# Designing a nanobody against a PilZ domain-containing protein

The target is a PilZ domain-containing protein from Alphaproteobacteria, and the binder is a nanobody. Residues in both chains are numbered sequentially along the sequences shown, not by an antibody scheme.

Target sequence: MAGGAQLSVTDMRRSTRHPVDYPVIGEHRDRGDLRLHVCNISAHGFMVDEVPELARGDRVIIRLPIVGRIEAYCIWTTDDRAGFQFERIIRVDQFEDMIRELQPNPRLRRRS

Starting binder sequence: QVQLQESGGGLVQAGGSLRLSCAASGSLGSMHIDGWYRQAPGKEREFVATIDTDGSTVYADSVKGRFTISRDNAKNTVYLQMNSLKPEDTAVYYCAVSVFYDRNYYDATEYWGQGTQVTVSS

The two are predicted to dock like this:
Amino acid sequence: MAGGAQLSVTDMRRSTRHPVDYPVIGEHRDRGDLRLHVCNISAHGFMVDEVPELARGDRVIIRLPIVGRIEAYCIWTTDDRAGFQFERIIRVDQFEDMIRELQPNPRLRRRS
Amino acid sequence: QVQLQESGGGLVQAGGSLRLSCAASGSLGSMHIDGWYRQAPGKEREFVATIDTDGSTVYADSVKGRFTISRDNAKNTVYLQMNSLKPEDTAVYYCAVSVFYDRNYYDATEYWGQGTQVTVSS
């Protein structure tokens, strides 16, 4: 068995996250609109790295390309990061279309 | 390589209880989050509960107060205690583990079990 081999995405038992650069408004029931920065995403959830105070159990609604509005639960936090799990798993076809909209592209990135 | 195996599903009357187990083989490392999901016929797979390595938990609103997630680190096993079961809880229940290889949580792999059927009869 070759070292370093990875299970494919089609092996439903394993998936990986895609790096992205997606600022978004997270609608919170009690705290109003929160400015979030999504830095990676999968069909199951996402991580933010520019967060105000967030706690486990916080729920936000975000808007994603193709997918539209979707709710997510905060499942872990650190001092400067938080992880979210979507209320439902995004369908593979929608996820692939969404990630193509979010995929890093030199023409779409902001320049310094 | 991580493999997950669920057990404990079955048929139960409404109001009853079941305890699901998910045993992990292989190394999870020190940074992982265990969880349960479920899929009813004709519906998308939905979040049920998660537990972090420090014991912190998150529950979907539909199961709060009725379900409890827990973990036995010595057995590398996560549990879902399901009480006050309703017919709406009927689904295939899947366990999942997110394993993080990066201290900043950027590099993660999610593993899934094959599922265990829970059927709640009226």

Structures and binding outcomes alike are computed from modelled complexes of the two proteins; none has been measured.

## CDR2 and the strand beneath it

The first design makes three substitutions in the binder's CDR2: D54G, S56G and V58I. Entered against the target, it is a predicted regression from the best design so far, which here is the starting design. Binder D54 forms a salt bridge with target R56, and G54 makes no steady contact. G56 keeps only a trace of the packing S56 had on R56. V58 packs on target G57, Y73 and I75, whereas I58 keeps only Y73. Losing the negative charge opposite R56 is a likely contributor. The starting design stays the best.

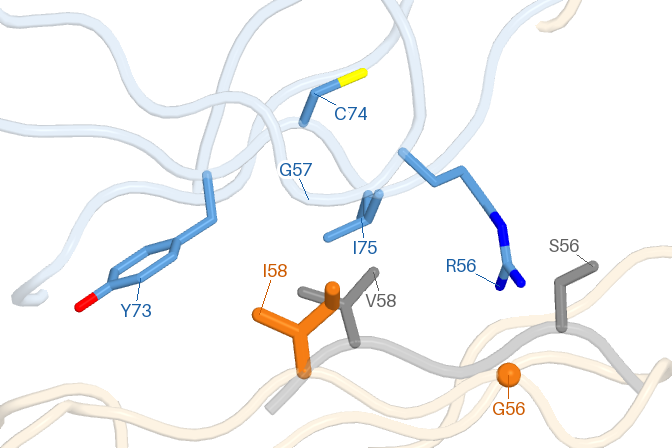
Close-up of V58I and S56G with target residues R56, G57, Y73, C74 and I75; the old side chains are gray, the new ones orange and the target's residues blue. Here and below, any dashes link polar atoms that lie close in one sampled model; only those that persist from model to model count as bonds in the text.

The next design pairs I33E in CDR1 with T50Y in CDR2. Judged against the best design so far, the pair confers greatly diminished predicted binding. In the starting design, I33 packs on target I75 and W76, and T50 packs on I75. With both replaced, the model finds no placement it can trust, so the new contacts cannot be read. I33E probably hurts by setting a charge against a hydrophobic patch, though T50Y may share the blame. Neither is kept.

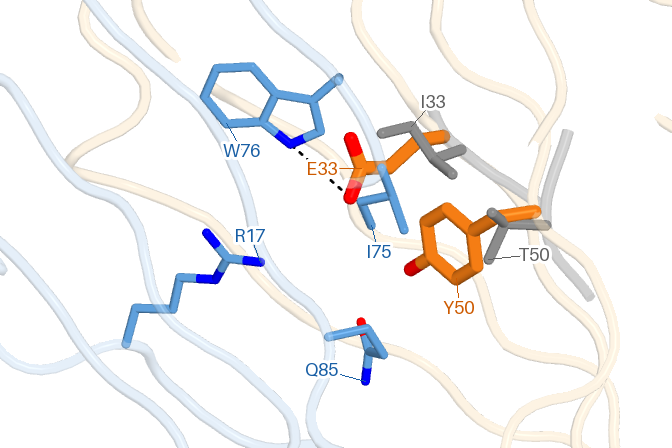
Close-up of I33E and T50Y with target residues R17, I75, W76 and Q85.

T50P in CDR2 is now combined with Y111L in CDR3. In the presence of these substitutions, predicted binding to the target appears greatly diminished. T50 had packed on target I75 and Y111 on target R14, but the altered binder has no dependable pose. Proline stiffens the backbone, which may disturb CDR2; the pairing leaves the share of Y111L unknown. The starting design remains the reference.

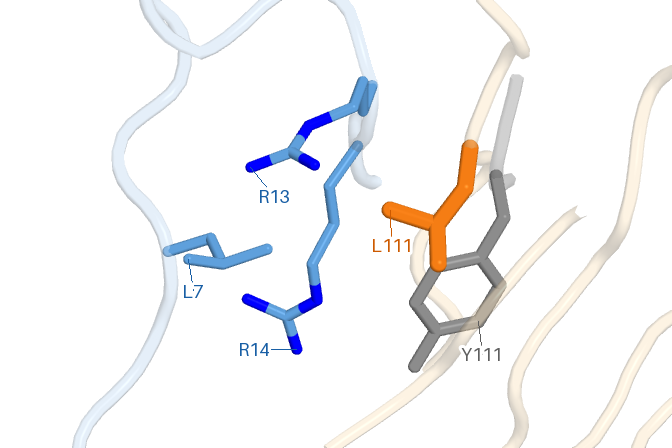
Close-up of Y111L, laid onto the earlier design's pose, with target residues L7, R13 and R14.

V58G and Y106S follow, one in CDR2 and one in CDR3. The design carrying them is, against the target, a large predicted regression from the best design so far. V58 had covered target G57, Y73 and I75. Y106 had packed on C39 and M47, with its backbone hydrogen bonded to N40. The model no longer settles on a docked arrangement. Glycine has no side chain with which to replace valine's packing, a plausible part of the loss. Both substitutions are dropped.

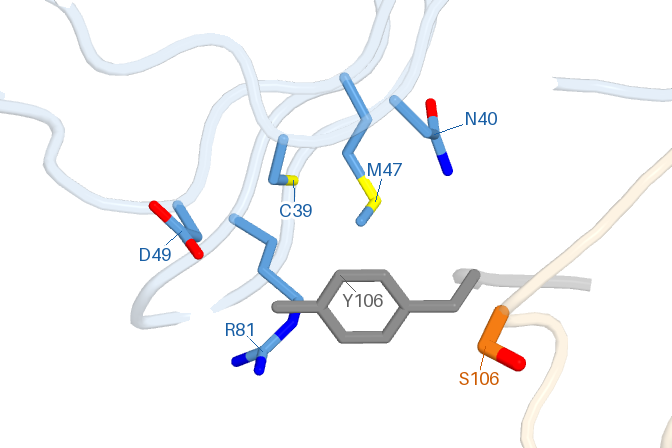
Close-up of Y106S, laid onto the earlier design's pose, with target residues C39, N40, M47, D49 and R81.

The next pair is T50K in CDR2 and T109V in CDR3. Judged against the best design so far, it confers much weaker predicted binding. T50 sits against target I75, and T109 against target R14. Neither replacement can be placed with confidence. T50K brings a positive charge to a hydrophobic neighbour, which probably suits the site poorly, but T109V cannot be cleared. The starting design is still the one to beat.

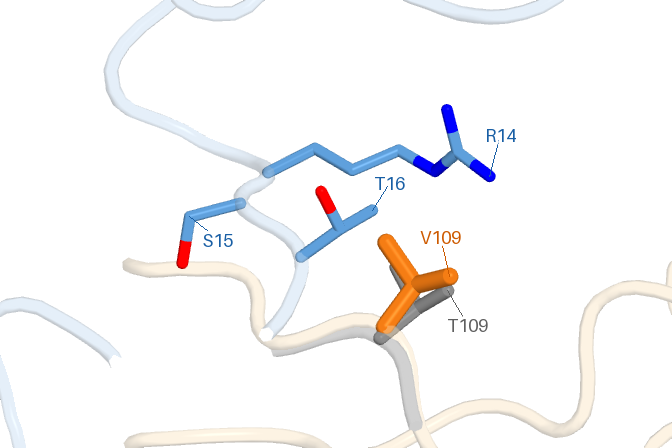
Close-up of T109V, laid onto the earlier design's pose, with target residues R14, S15 and T16.

## CDR3 beside target R17 and H44

Three CDR3 substitutions come together here: S98I, N104G and A108E. In their presence, predicted binding to the target appears enhanced. I98 packs on target H44, where S98 had no steady contact. A108 had only grazed the target, but E108 forms a salt bridge with R17, hydrogen bonds to S15 and H44, and packs on S15 and R17. G104 gives up N104's contacts with R81. The whole pose also shifts: T109 now packs on M12, while T50 loses its firm packing on I75 and Y106 its contacts with N40 and M47. The new charge pairing with R17 is a reasonable explanation, although the three changes are not separated. All three are carried forward.

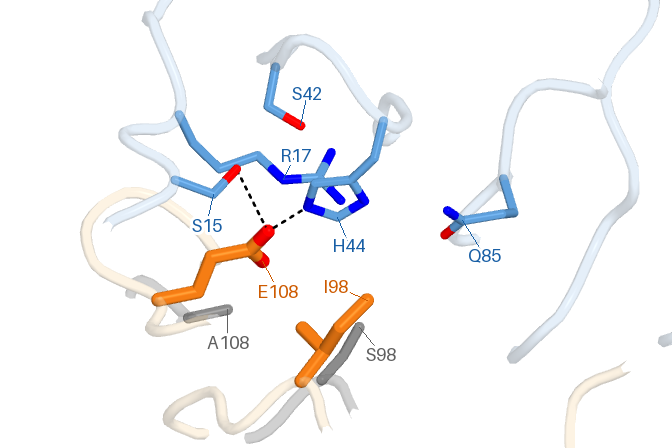
Close-up of A108E and S98I with target residues S15, R17, S42, H44 and Q85.

On this new best design, S56M and Y59L alter CDR2 and Y111H alters CDR3. The resulting design, set against the target, is a predicted regression from the best design so far. M56 still packs on target R56 but loses the hydrogen bond S56 made. The backbone of L59 gains a hydrogen bond to target R59. Y111 had packed on T10 and M12, and H111 keeps only M12. M31, F100 and G104 pick up contacts, yet the framework loses several: E44 no longer packs on R88, R45 loses its backbone pairing with I89, and F47 leaves Q85. That framework loosening fits the decline. None of the three is kept.

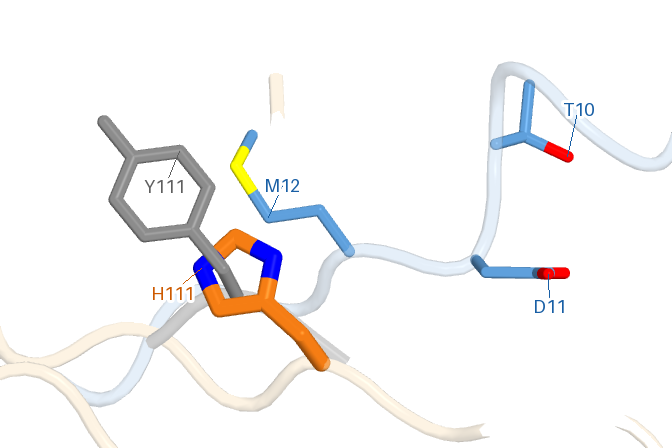
Close-up of Y111H with target residues T10, D11 and M12.

## CDR2 and CDR3 changed together

D52W in CDR2 is joined by Y105K and E110N in CDR3. Judged against the best design so far, the trio confers greatly reduced predicted binding. D52 packs on target R56 and forms a salt bridge with it. Y105 makes only slight contact with R17 and N40. E110 packs on R13 and S15, pairs backbone to backbone with R13, and hydrogen bonds to S15 and H44. The altered complex yields no trustworthy pose. D52W removes a negative charge facing R56, a probable cost, but the other two changes may matter as well. The trio is set aside.

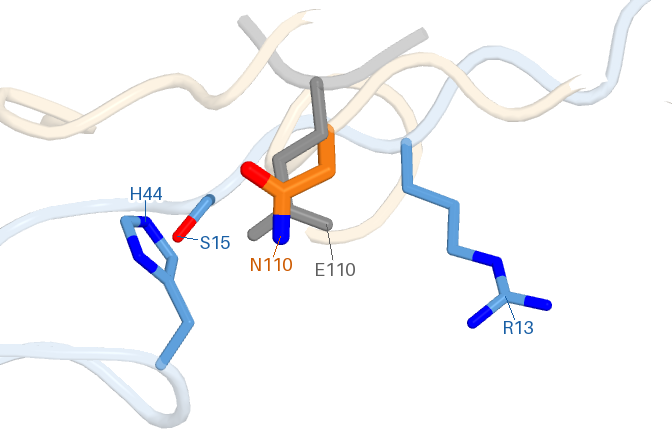
Close-up of E110N, laid onto the earlier design's pose, with target residues R13, S15 and H44.

E108W and T109I are neighbouring CDR3 substitutions. In the presence of both, predicted binding to the target appears greatly diminished. This time the pose can be read. W108 packs on target S15, R17 and N40, but E108's salt bridge with R17 and its hydrogen bonds to S15 and H44 are gone. I109 keeps M12 and adds R14, while Y106 loses its packing on P19. Tryptophan offers surface but no charge to answer R17, which probably explains much of the fall. E108 and T109 stay.

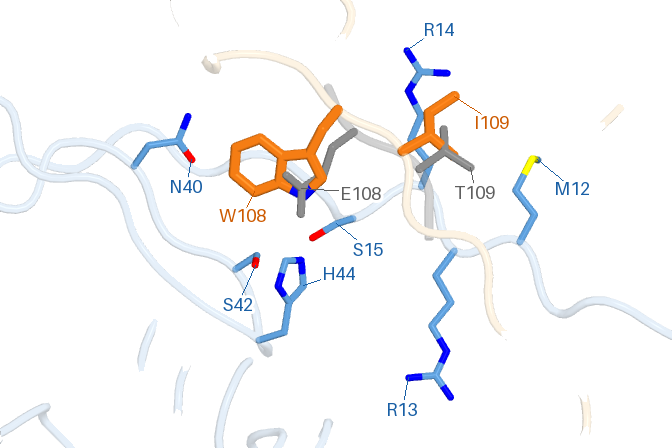
Close-up of E108W and T109I with target residues M12, R13, R14, S15, N40, S42 and H44.

Next come T50Y and V58L in CDR2 with E110H in CDR3. Against the target, this design is a large predicted regression from the best design so far. T50 lies lightly against target I75, V58 packs on G57, Y73 and I75, and E110 has its contacts with R13, S15 and H44. With all three replaced, the modelled interface is too uncertain to interpret. The extra bulk of Y50 may crowd CDR2, but three simultaneous changes prevent a firm assignment. None is retained.

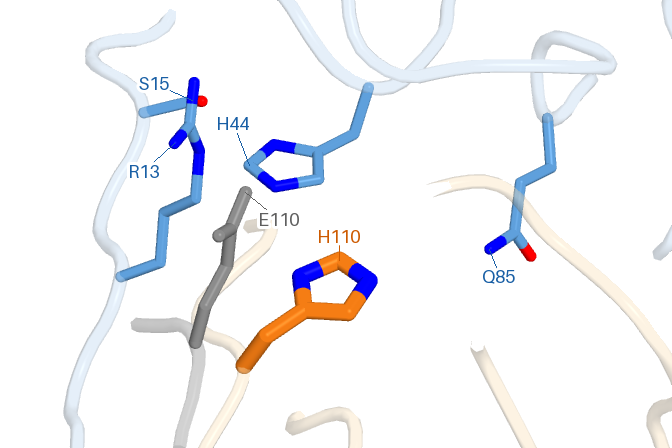
Close-up of E110H with target residues R13, S15, H44 and Q85.

D54T in CDR2 is tried with E110P in CDR3. Judged against the best design so far, the two confer far weaker predicted binding. D54 holds its salt bridge with target R56, and E110 its contacts with R13, S15 and H44. The model offers no reliable view of what replaces them. Threonine carries no charge to pair with R56, so D54T is a likely source of harm, with E110P a possible second. Both are discarded.

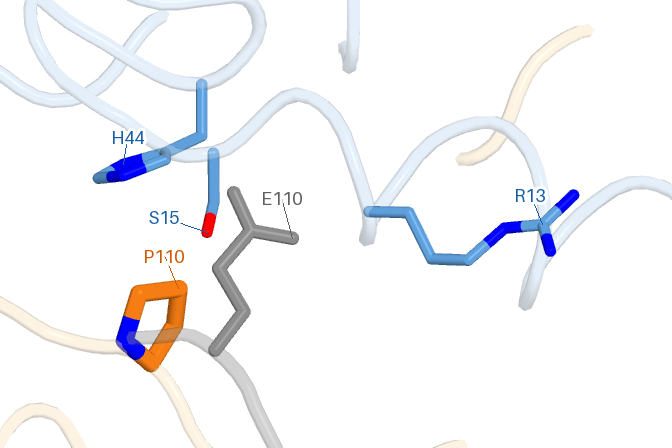
Close-up of E110P with target residues R13, S15 and H44.

S56D and Y105I change one residue in each loop. In their presence, predicted binding to the target appears greatly diminished. S56 packs on target R56 and hydrogen bonds to it, while Y105 only grazes R17 and N40. A negative charge at position 56 might have been expected to suit R56, yet no confident complex emerges. The contacts do not explain this result. S56 and Y105 remain.

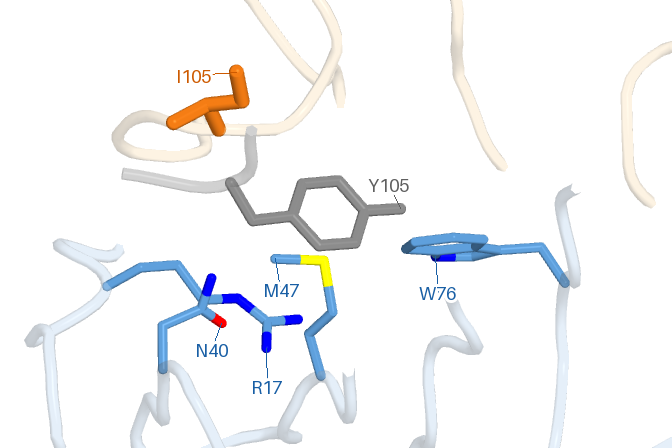
Close-up of Y105I, laid onto the earlier design's pose, with target residues R17, N40, M47 and W76.

V58T in CDR2 accompanies Y106R and Y111D in CDR3. Entered against the target, the design is a large predicted regression from the best design so far. V58 packs on target G57, Y73 and I75, Y106 on P19, and Y111 on T10 and M12. The replacements have no well-defined placement. V58T puts a polar group where valine met hydrophobic side chains, a plausible weakness, though it cannot be separated from the CDR3 changes. All three are rejected.

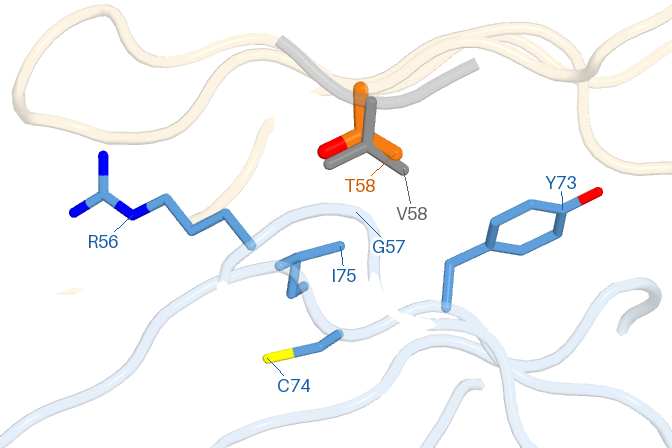
Close-up of V58T with target residues R56, G57, Y73, C74 and I75.

V58M is then paired with E110Q. Judged against the best design so far, this combination confers much poorer predicted binding. Methionine is still hydrophobic and glutamine is close to glutamate in size, so both changes look mild beside the contacts of V58 with G57, Y73 and I75 and of E110 with R13, S15 and H44. Even so, the model gives no dependable pose, and the known contacts do not show which change is responsible. V58 and E110 are kept.

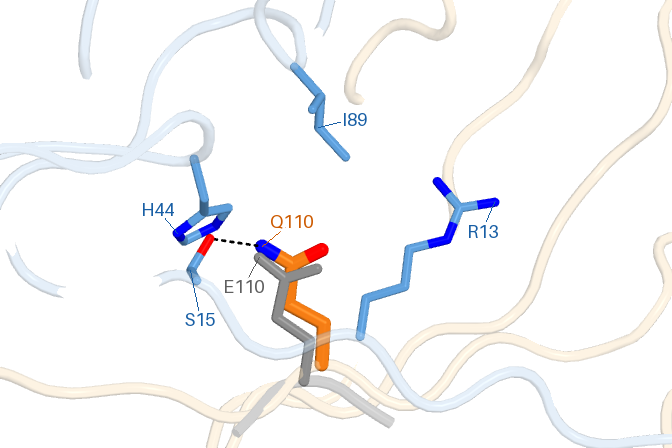
Close-up of E110Q with target residues R13, S15, H44 and I89.

## The CDR3 loop from position 101 to 110

Y105R and E110M are both in CDR3. In the presence of this pair, predicted binding to the target appears enhanced. R105 makes only slight contact with target M47. M110 keeps the backbone pairing with R13 and packs on H44, but gives up E110's hydrogen bonds to S15 and H44. E108 loses its backbone pairing with S15, while F47 gains packing on I75. Methionine's hydrophobic side chain may suit H44 here, but the pair was not separated, and the contacts account for the gain only in part. Both substitutions are carried forward.

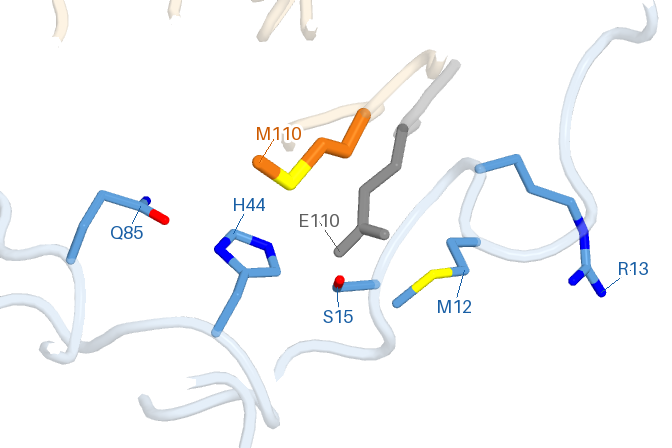
Close-up of E110M with target residues M12, R13, S15, H44 and Q85.

The following design contains D54E in CDR2 and R105W and D107Y in CDR3. Against the target, it is a large predicted regression from the best design so far. W105 gains packing on target W76, and position 107 has no steady contact before or after. E54 keeps the negative charge but only skims R56, losing D54's salt bridge, and F47 loses I75. Glutamate's longer side chain may fit this site less well than aspartate's. The aromatic contact at W105 does not rescue the design, and R105 stays.

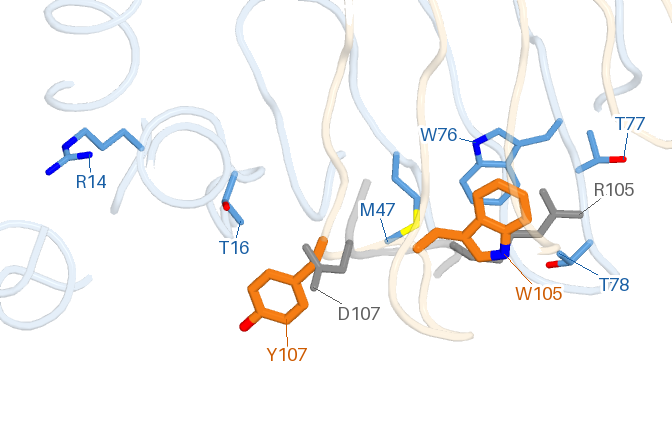
Close-up of R105W and D107Y with target residues R14, T16, M47, W76, T77 and T78.

Y101S and Y106R are the next CDR3 pair. Judged against the best design so far, they confer improved predicted binding. Neither Y101 nor S101 contacts the target steadily. Y106 had only brushed R17 and N40, whereas R106 packs on R81 and its backbone hydrogen bonds to R17. The backbone of G104 also gains a hydrogen bond to R81. There are costs: R106 lies near the like charge of R81, R105 near that of R56, and S56 loses its hydrogen bond to R56. The added contacts around R17 and R81 probably outweigh this repulsion. Both substitutions are carried forward.

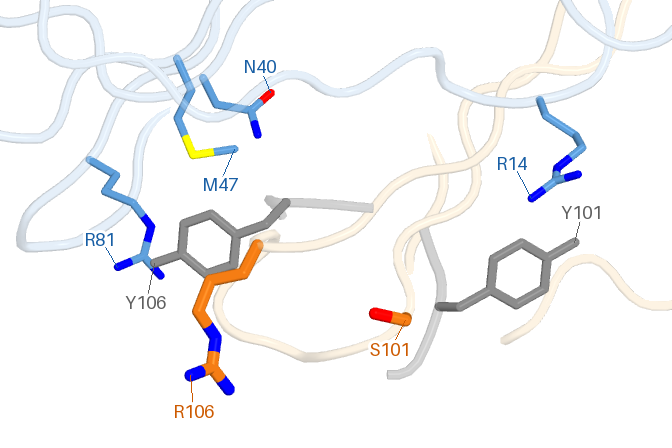
Close-up of Y106R and Y101S with target residues R14, N40, M47 and R81.

## D52 and its surroundings

D52L in CDR2 is combined with E108W and M110E in CDR3. In the presence of all three, predicted binding to the target appears greatly diminished. D52 holds target R56 by packing and a salt bridge, E108 packs on R17 and hydrogen bonds to H44, and M110 packs on H44. No confident arrangement replaces them. D52L and E108W each remove a negative charge close to a target arginine, a likely cause of the loss; M110E cannot be judged alone. The best design so far is unchanged.

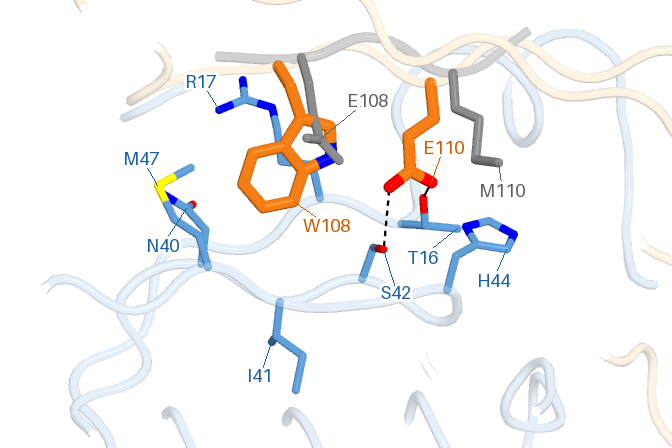
Close-up of E108W and M110E with target residues T16, R17, N40, I41, S42, H44 and M47.

D52Y and Y59T both fall in CDR2. Entered against the target, they produce a large predicted regression from the best design so far. Y52 has plenty of contacts: it packs on target R56, I75 and W76, and its side chain hydrogen bonds to the backbone of I75. T59 still only grazes Y73. But the salt bridge from D52 to R56 is lost, as are F47's packing on Q85 and V58's on I75. Tyrosine's size and lack of charge probably make it a poor substitute here. D52 and Y59 stay.

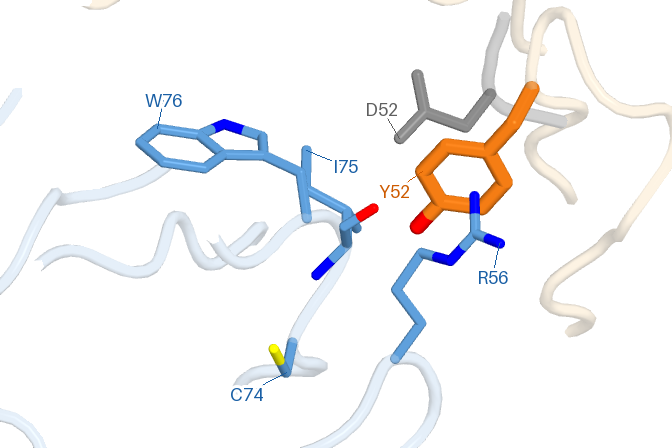
Close-up of D52Y with target residues R56, C74, I75 and W76.

## The best design overall

The best design is the one completed by Y101S and Y106R. It also carries S98I, N104G, A108E, Y105R and E110M, and is predicted to bind far better than the starting design.

Final binder sequence: QVQLQESGGGLVQAGGSLRLSCAASGSLGSMHIDGWYRQAPGKEREFVATIDTDGSTVYADSVKGRFTISRDNAKNTVYLQMNSLKPEDTAVYYCAVIVFSDRGRRDETMYWGQGTQVTVSS

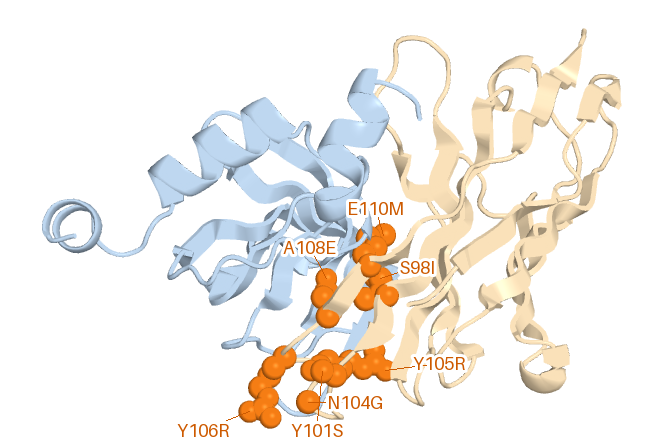
The whole final complex, with the target pale blue, the binder pale orange and the side chains that differ from the start shown as orange spheres.

## What this target wants from a binder

The predictions favor negative charge facing the target's arginines. Binder D52 and D54 answer R56, and every replacement tried at either position accompanies a loss, including D54E, which keeps the charge. Aspartate itself therefore looks preferable, though each was always changed in company. At position 108, glutamate suits R17 and H44, and both designs with tryptophan there fall sharply. In the framework, E44 pairs with R88 and R91, and D61 with R59; neither was varied, so they are best left alone.

Around target Y73, I75 and W76, the predictions favor compact, mostly hydrophobic side chains. I33 and V58 fill this role, and T50 fits beside them. Charge at 33, bulk, charge or proline at 50, and glycine, threonine or other hydrophobic residues at 58 all appear only in losing designs, always with partners.

CDR3 gives more room, but its lessons are less certain. Methionine at 110 succeeds alongside Y105R, while asparagine, histidine, proline and glutamine appear in failures, so neither charge nor polarity alone gives a rule. Arginine at 105 arrives in that same successful pair; lysine, isoleucine and tryptophan do not succeed there. Arginine at 106 fails in one combination and succeeds in another, so its value depends on its surroundings. T109 and Y111 are safest unchanged. Above all, a new contact is not enough: D52Y, E108W and R105W each gain packing, yet their designs are all predicted to bind far worse.